The target was a bacterial replication protein.

Target sequence: MNALLMAMCFYYDPLSNKVLRSLREIALECGLATKSLSGEVSITRAIRALESLEKDFEFVACSSDCYSTAEIFFTPKLFEFLGVFPLSLSEARLKCLAAKNSGRESAADII

Starting binder: HLPPPTEAELTQALREFEAAKEALWSGDLRDKPGIVARLRRLARRHPGAMGRIINKLIRLIEAQ

Structure prediction before any mutation:
Amino acid sequence: MNALLMAMCFYYDPLSNKVLRSLREIALECGLATKSLSGEVSITRAIRALESLEKDFEFVACSSDCYSTAEIFFTPKLFEFLGVFPLSLSEARLKCLAAKNSGRESAADII
Amino acid sequence: HLPPPTEAELTQALREFEAAKEALWSGDLRDKPGIVARLRRLARRHPGAMGRIINKLIRLIEAQ
Repeated sequence: MNALLMAMCFYYDPLSNKVLRSLREIALECGLATKSLSGEVSITRAIRALESLEKDFEFVACSSDCYSTAEIFFTPKLFEFLGVFPLSLSEARLKCLAAKNSGRESAADII
Repeated sequence: HLPPPTEAELTQALREFEAAKEALWSGDLRDKPGIVARLRRLARRHPGAMGRIINKLIRLIEAQ
């Protein structure tokens, strides 16, 4: 759960207010995915963790119950838990806009 | 062999990670060596997936 939440924080984009990677992509990065020799991927552990973050903790809101592809949004409850103030969010949005104007990418766009 | 982190240690790790992201977002990297040093200690305390994610943030901050 904590690795998943930290990865979502890494990929969070203040401009869109959503995580810029699918749960499937994050699960592969976090080692919560099982790959077969055929390339099939199972992310059941990540789905259970994300569902708990949405339903039990209310830290995220998902665009659908197909968690593997859902868009993931952060809630005010998560920001309060992390100590992120609304003014800090406003500053982050302005910085991301300035970065796009200069051609610099946000943290979520790193390759 | 590290002992398992407590819930409080994990919560603090998330808060330290977010604080470093906020510094990056705001462009306030006047203390970049300090931020990186704290993140490196955090990555050593939390090996595995969390450590890999923390190292990604370190690389991003160092590229600034």

All structures and outcomes here were computed rather than measured, so every statement about binding is a prediction based on the scoring of a modelled interface.

## Round 1

The mutations I53->M, K56->Y and Q64->A were together predicted to be strongly deleterious relative to the template, the best design so far. In the binder's third helix, I53 had packed against target M6 and A7, while K56 lay against target F10 and formed a salt bridge with E29. Binder Q64, in a loop, had no steady contact. The variant could not be placed confidently on the target. Tyrosine cannot keep a salt bridge, a possible cause, but the mutations were not separated.

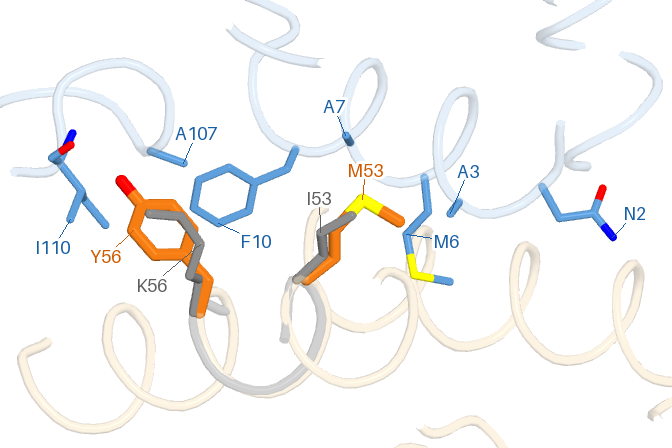
I53->M and K56->Y overlaid on the template's pose near target M6, A7 and F10, with old side chains in gray, new ones in orange and target residues in blue. In every panel, a dashed line is a polar contact in that particular model; the discussion ignores those that don't recur across predictions.

## Round 2

H46->N was inferior by the score. This binder loop residue had made no consistent contact with the target, and the variant had no reliable pose, so contacts did not explain the result.

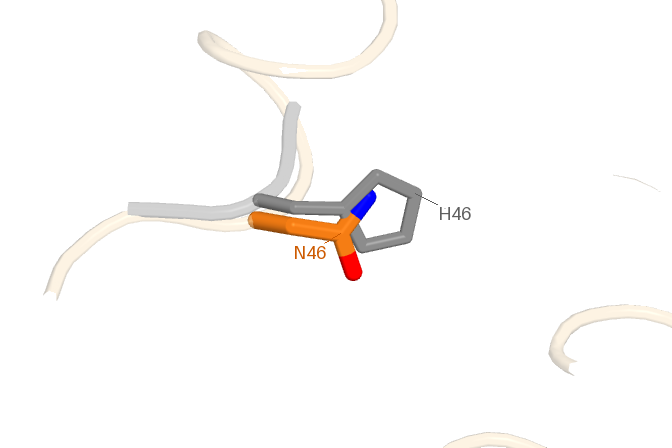
H46->N, with no target residue close enough to draw.

## Round 3

I53->T was predicted to destabilize the complex, and its binding mode was uncertain. Threonine keeps isoleucine's branching but is smaller and more polar. In this template, it may have covered target M6 and A7 less well.

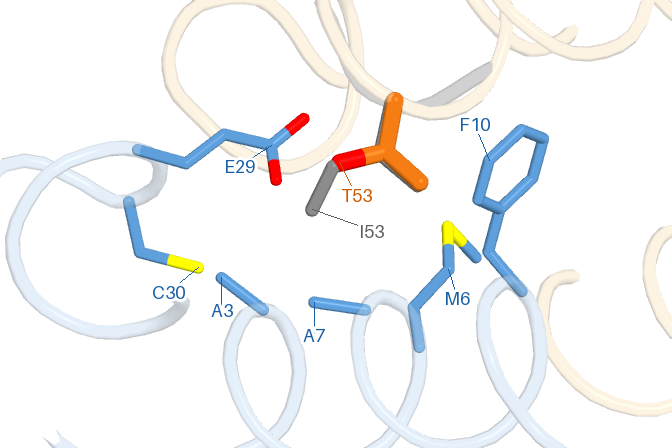
I53->T overlaid on the template's pose near target M6, A7 and F10.

## Round 4

The prediction for R52->Y was deleterious. From the third helix, the arginine had hydrogen-bonded to the backbone of target E29. No dependable pose emerged for the tyrosine variant, whose rigid ring may have been unable to present a donor in the same place.

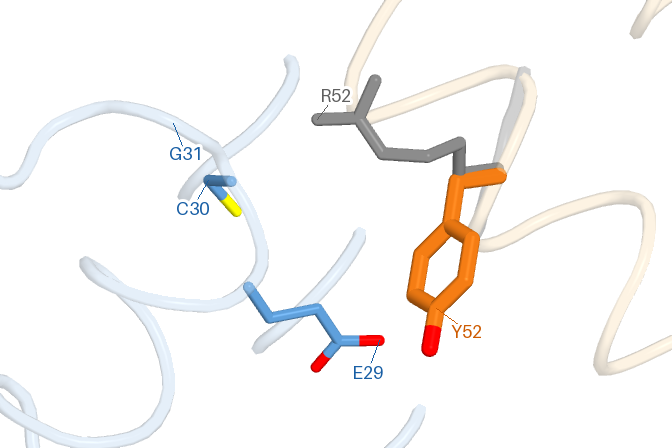
R52->Y superimposed on the template's pose beside target E29, C30 and G31.

## Round 5

L14->Y, F17->M and L24->M together were inferior by the score. All three sat in the binder's first helix, where L14 had touched target L5 and M6, F17 had covered M6, C9 and F10, and L24 had met A107. The variant's placement was unresolved. Tyrosine might have crowded position 14, but no single mutation could be blamed.

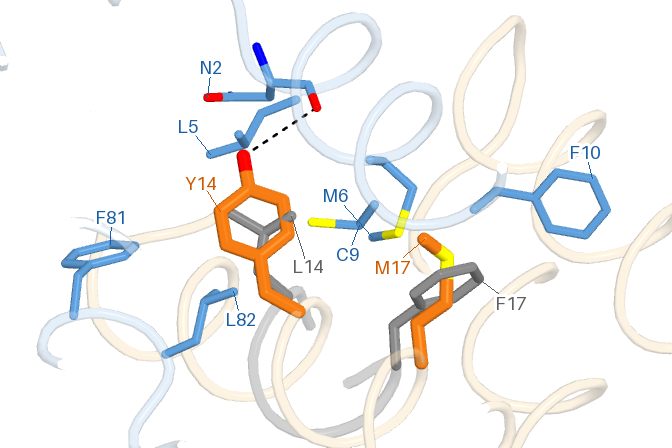
L14->Y and F17->M near target L5, M6, C9 and F10.

## Round 6

R52->Q was predicted to be deleterious, and gave no trustworthy pose. Glutamine can donate hydrogen bonds, but it is shorter than arginine and uncharged. Taken with the tyrosine result, this suggested that the bond to the target's E29 backbone benefited from arginine's reach or charge.

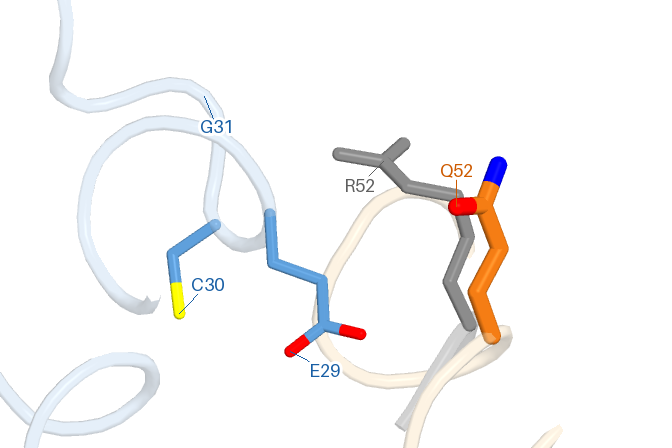
R52->Q beside target E29, C30 and G31.

## Round 7

With R15->Y, the complex was predicted to be less stable. This first-helix arginine had hydrogen-bonded to the backbone of target F81 and rested against L82. The variant was not convincingly docked. Tyrosine offers a packing surface, but perhaps not the flexibility to do both jobs.

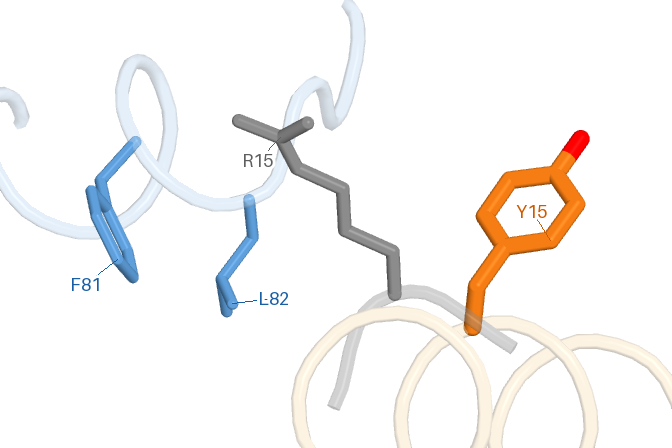
R15->Y beside target F81 and L82.

## Round 8

F17->W scored as inferior to the template and left the binder's orientation in doubt. The phenylalanine had pressed against M6, C9 and F10 on a target helix. Tryptophan remains aromatic but is larger, so this spot may have had no room for added bulk.

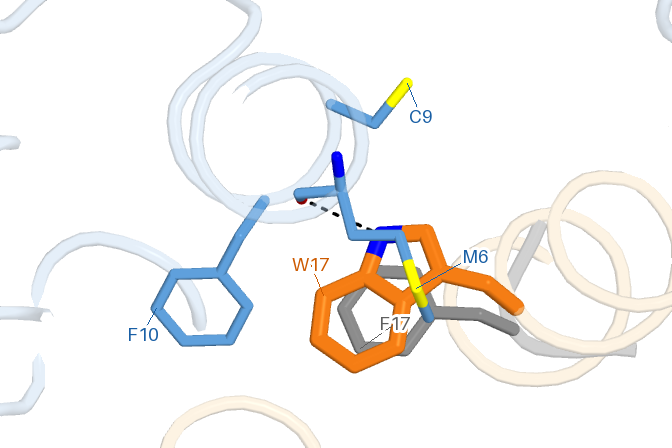
F17->W near target M6, C9 and F10.

## Round 9

A13->I, E22->Q and A49->V were jointly predicted to be deleterious. In the first helix, A13 had only grazed target M6, and E22 had brushed V84 and S88. In the third, A49 had packed against target C30. Larger branched residues might have crowded either alanine site, but without a credible pose the cause stayed open.

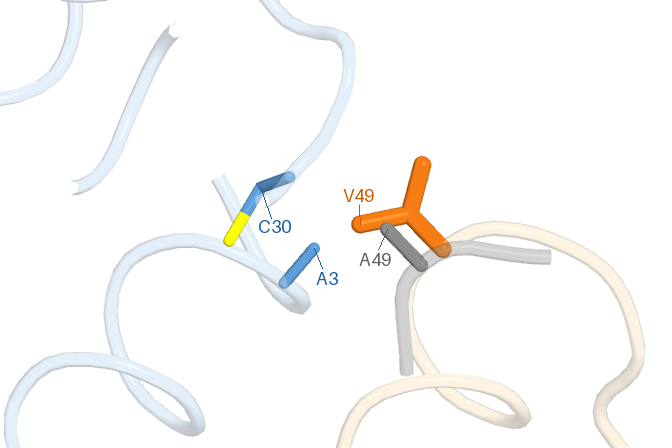
A49->V near target A3 and C30.

## Round 10

L57->K was predicted to destabilize the complex. The third-helix leucine had supplied a nonpolar surface for the ring of target F10. No clear binding mode remained with lysine, plausibly because a charge was costly in that hydrophobic contact.

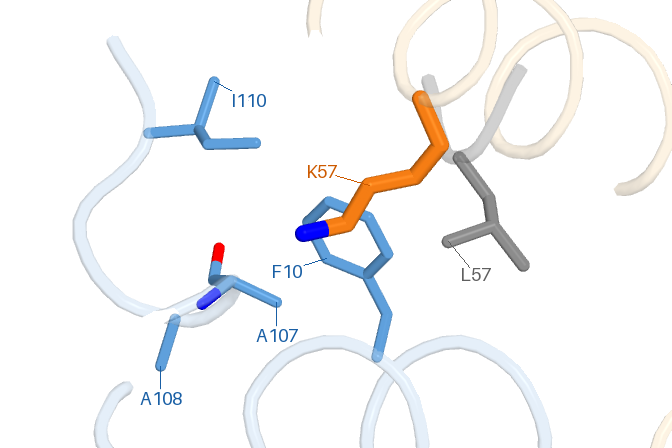
L57->K overlaid on the template's pose near target F10, A107, A108 and I110.

## Round 11

The combination of F17->H, L60->H and Q64->E was far inferior by the score, and could not be positioned reliably. Polar histidines replaced both the binder residue covering target M6, C9 and F10 and the third-helix leucine touching target I110. Weaker hydrophobic packing was a reasonable inference, although neither these mutations nor the new charge at the noncontacting terminus was tested alone.

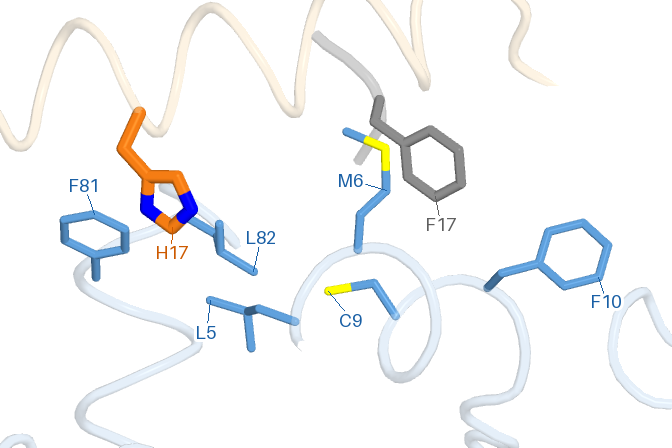
F17->H superimposed on the template's pose near target M6, C9 and F10.

## Round 12

R15->M was predicted to be deleterious, again without a settled pose. Methionine is flexible and could in principle pack against target L82, but its side chain cannot donate a hydrogen bond to the F81 backbone. Both replacements at this position therefore pointed to the value of arginine's long polar side chain.

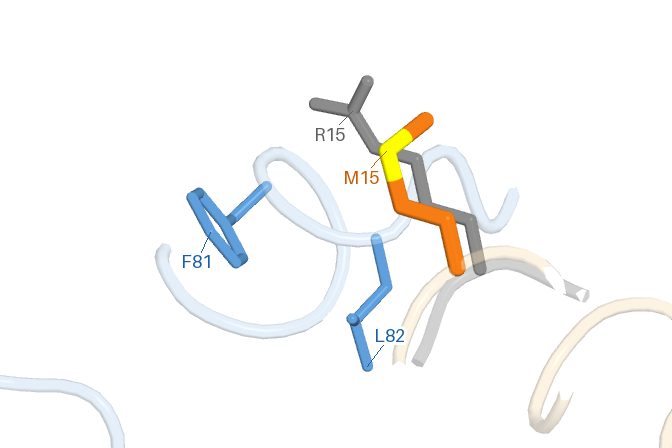
R15->M beside target F81 and L82.

## Round 13

L14->N was predicted to destabilize the complex severely, and no convincing arrangement of the chains emerged. Asparagine is not much smaller than leucine, but puts a polar amide where target L5 and M6 offer nonpolar surface. It also favors helices less, and either property could have mattered.

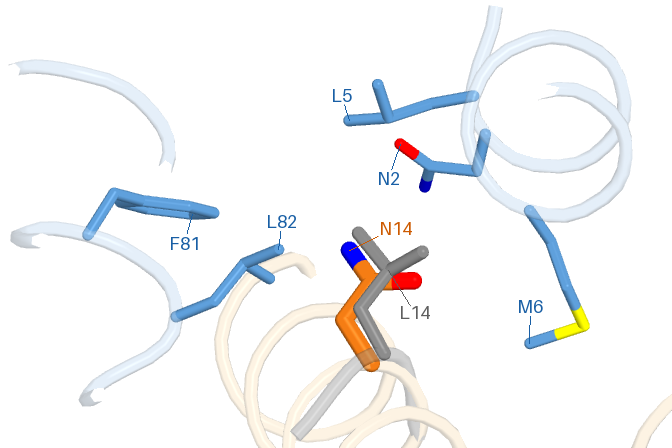
L14->N overlaid on the template's pose near target L5 and M6.

## Round 14

S26->P was much inferior by the score, with an indeterminate pose. The serine had made only glancing contact with target K95. Proline lacks a backbone NH, so it may have distorted the first helix next to binder W25, which packed against target Y12, P14 and A92.

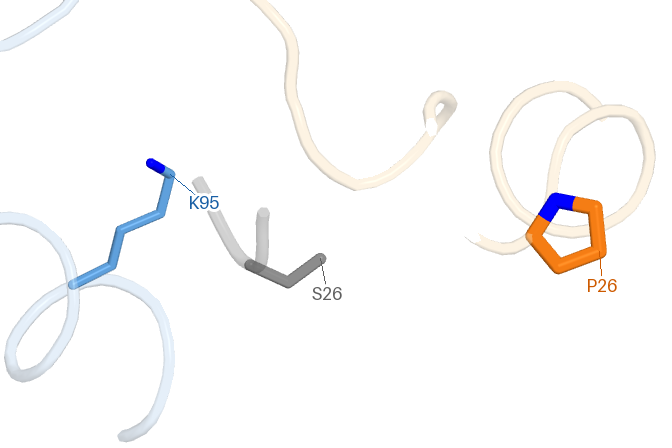
S26->P superimposed on the template's pose near target K95.

## Round 15

F17->L, E18->M and I53->T were together predicted to be strongly beneficial, and all three were carried into the new template. Binder L17 kept the phenylalanine's contacts with target M6 and C9, but not F10. Binder E18 had lain against target L82 and V84, whereas M18 packed against C9 and L82. Binder T53 retained target M6 and exchanged A7 for F10.

Elsewhere, binder K56 gained a hydrogen bond to target Y11 and stopped packing against E29, though their salt bridge persisted. Binder K21 lost its hydrogen bond to the target's C9 backbone.

Methionine probably suited the nonpolar patch better than glutamate, and leucine may have eased the fit beside it. No mutation could be credited individually, however. I53->T alone had been predicted to be deleterious, so either its effect depended on the other two or they outweighed it.

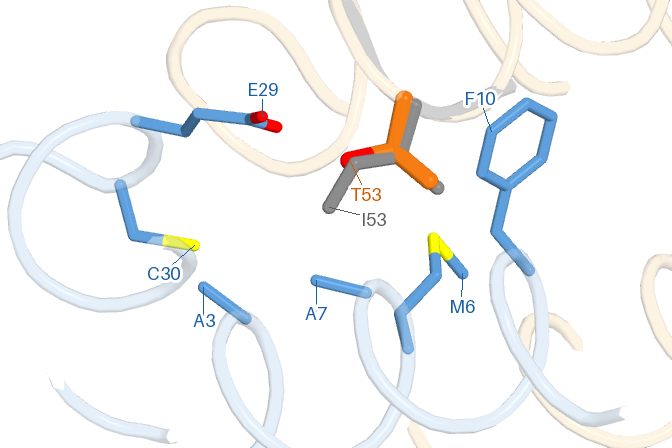
I53->T near target M6, A7 and F10.

## Round 16

L10->I, K56->L and L60->K were predicted to be highly deleterious as a set. In the first helix, I10 touched target N2 just as leucine had. Binder L56 still packed against target F10, but lacked lysine's hydrogen bond to Y11 and salt bridge with E29. Binder K60 made no steady contact where leucine had met target F10 and I110. Binder R52 also lost its bond to the E29 backbone.

The third helix had thus given up both polar and hydrophobic contacts. That probably explained the decline, though each mutation's share was unknown.

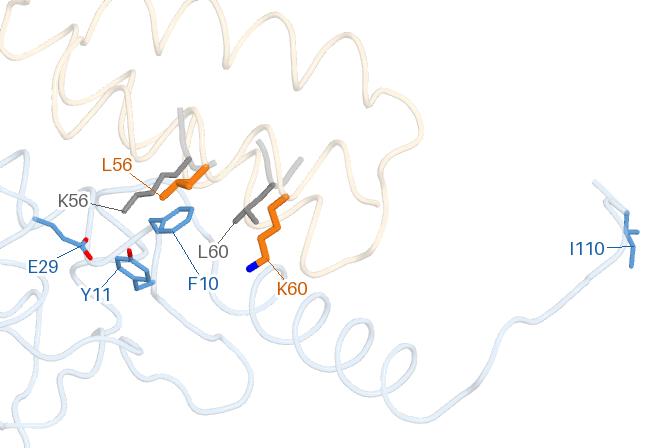
K56->L and L60->K near target F10, Y11, E29 and I110.

## Round 17

L10->K was superior by the score and joined the template. The lysine packed against target N2 as leucine had, while binder E7 gained a hydrogen bond to that asparagine. Lysine's hydrocarbon stem can preserve packing while its charged tip tolerates a polar setting. It may also have helped orient E7, about one helical turn away.

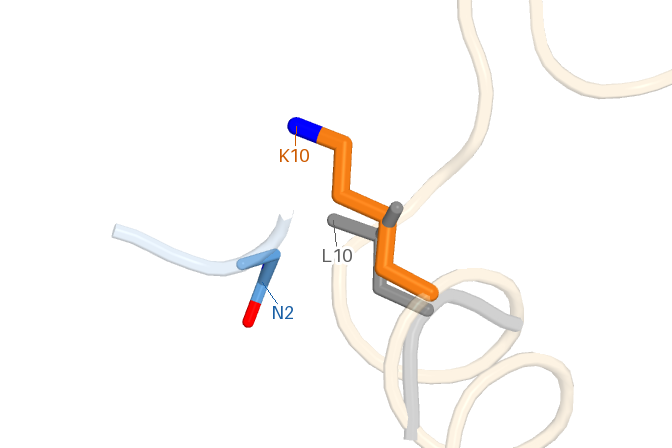
L10->K beside target N2.

## Round 18

E22->V was predicted to stabilize the complex and was retained. In the template, the glutamate had by now packed against target V84, and valine kept that contact with a nonpolar side chain, which plausibly suited it better. Nearby, binder W25 traded packing against target C96 for a backbone-to-backbone hydrogen bond with it, and binder M18 no longer touched V84. This small rearrangement may also have contributed.

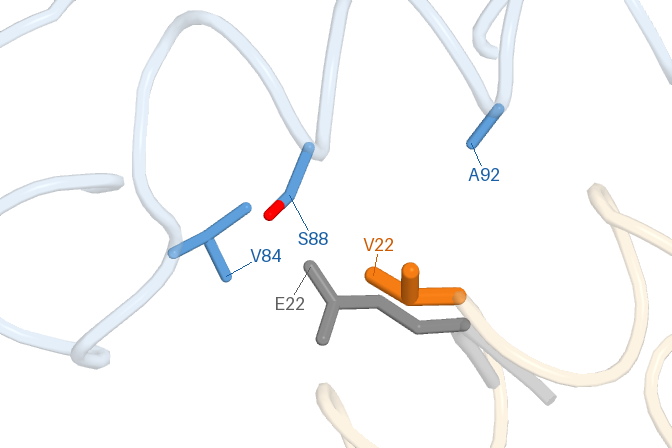
E22->V near target V84, S88 and A92.

## Round 19

E7->R was predicted to be neutral, and the template kept its glutamate. The first-helix hydrogen bond to target N2 disappeared, and arginine found no steady partner. That bond apparently added little, which cautioned against crediting it for the gain from L10->K.

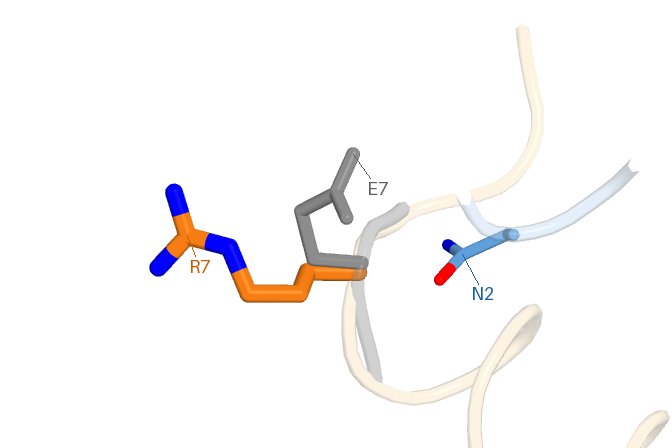
E7->R beside target N2.

## The best design and the target's preferences

The best design came from round 18 and carried L10->K, F17->L, E18->M, E22->V and I53->T. It was far superior to the starting binder by the score, and its interface was modelled with confidence.

Final binder: HLPPPTEAEKTQALRELMAAKVALWSGDLRDKPGIVARLRRLARRHPGAMGRTINKLIRLIEAQ

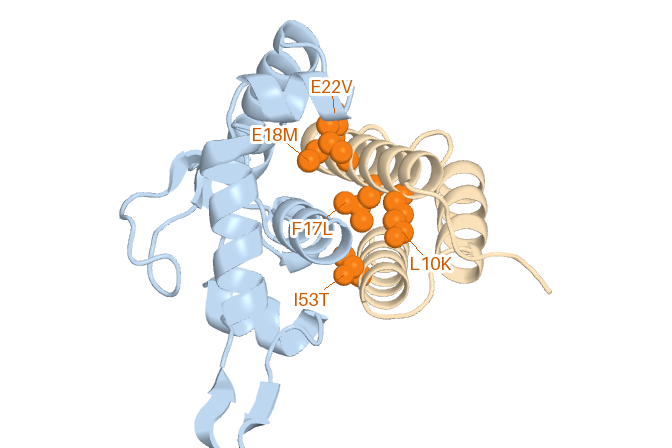
The final complex, with the target in pale blue, the binder in pale orange and side chains that differ from the start as orange spheres.

The predictions favored a largely nonpolar surface over the target helix bearing L5, M6, C9 and F10. Binder L14 and L57 had the clearest support, since a polar or charged replacement at either was predicted to be deleterious on its own. L17, M18 and T53 were favored only as a group. Binder V22 extended the nonpolar surface to target V84, and L60 helped cover target F10. Binder W25, M50 and I54 also packed against the target, but were never varied.

Around this core, the predictions favored long, positively charged side chains: binder R15 for the target's F81 backbone, R52 for the E29 backbone and, on evidence from combined mutations, K56 for Y11 and E29. Near target N2, lysine was preferred to leucine at binder position 10, while position 7 accepted either charge.

The predictions argued against polar groups at binder positions 14 and 57, tryptophan at 17, proline at 26, and giving up the arginines that reached the target backbone.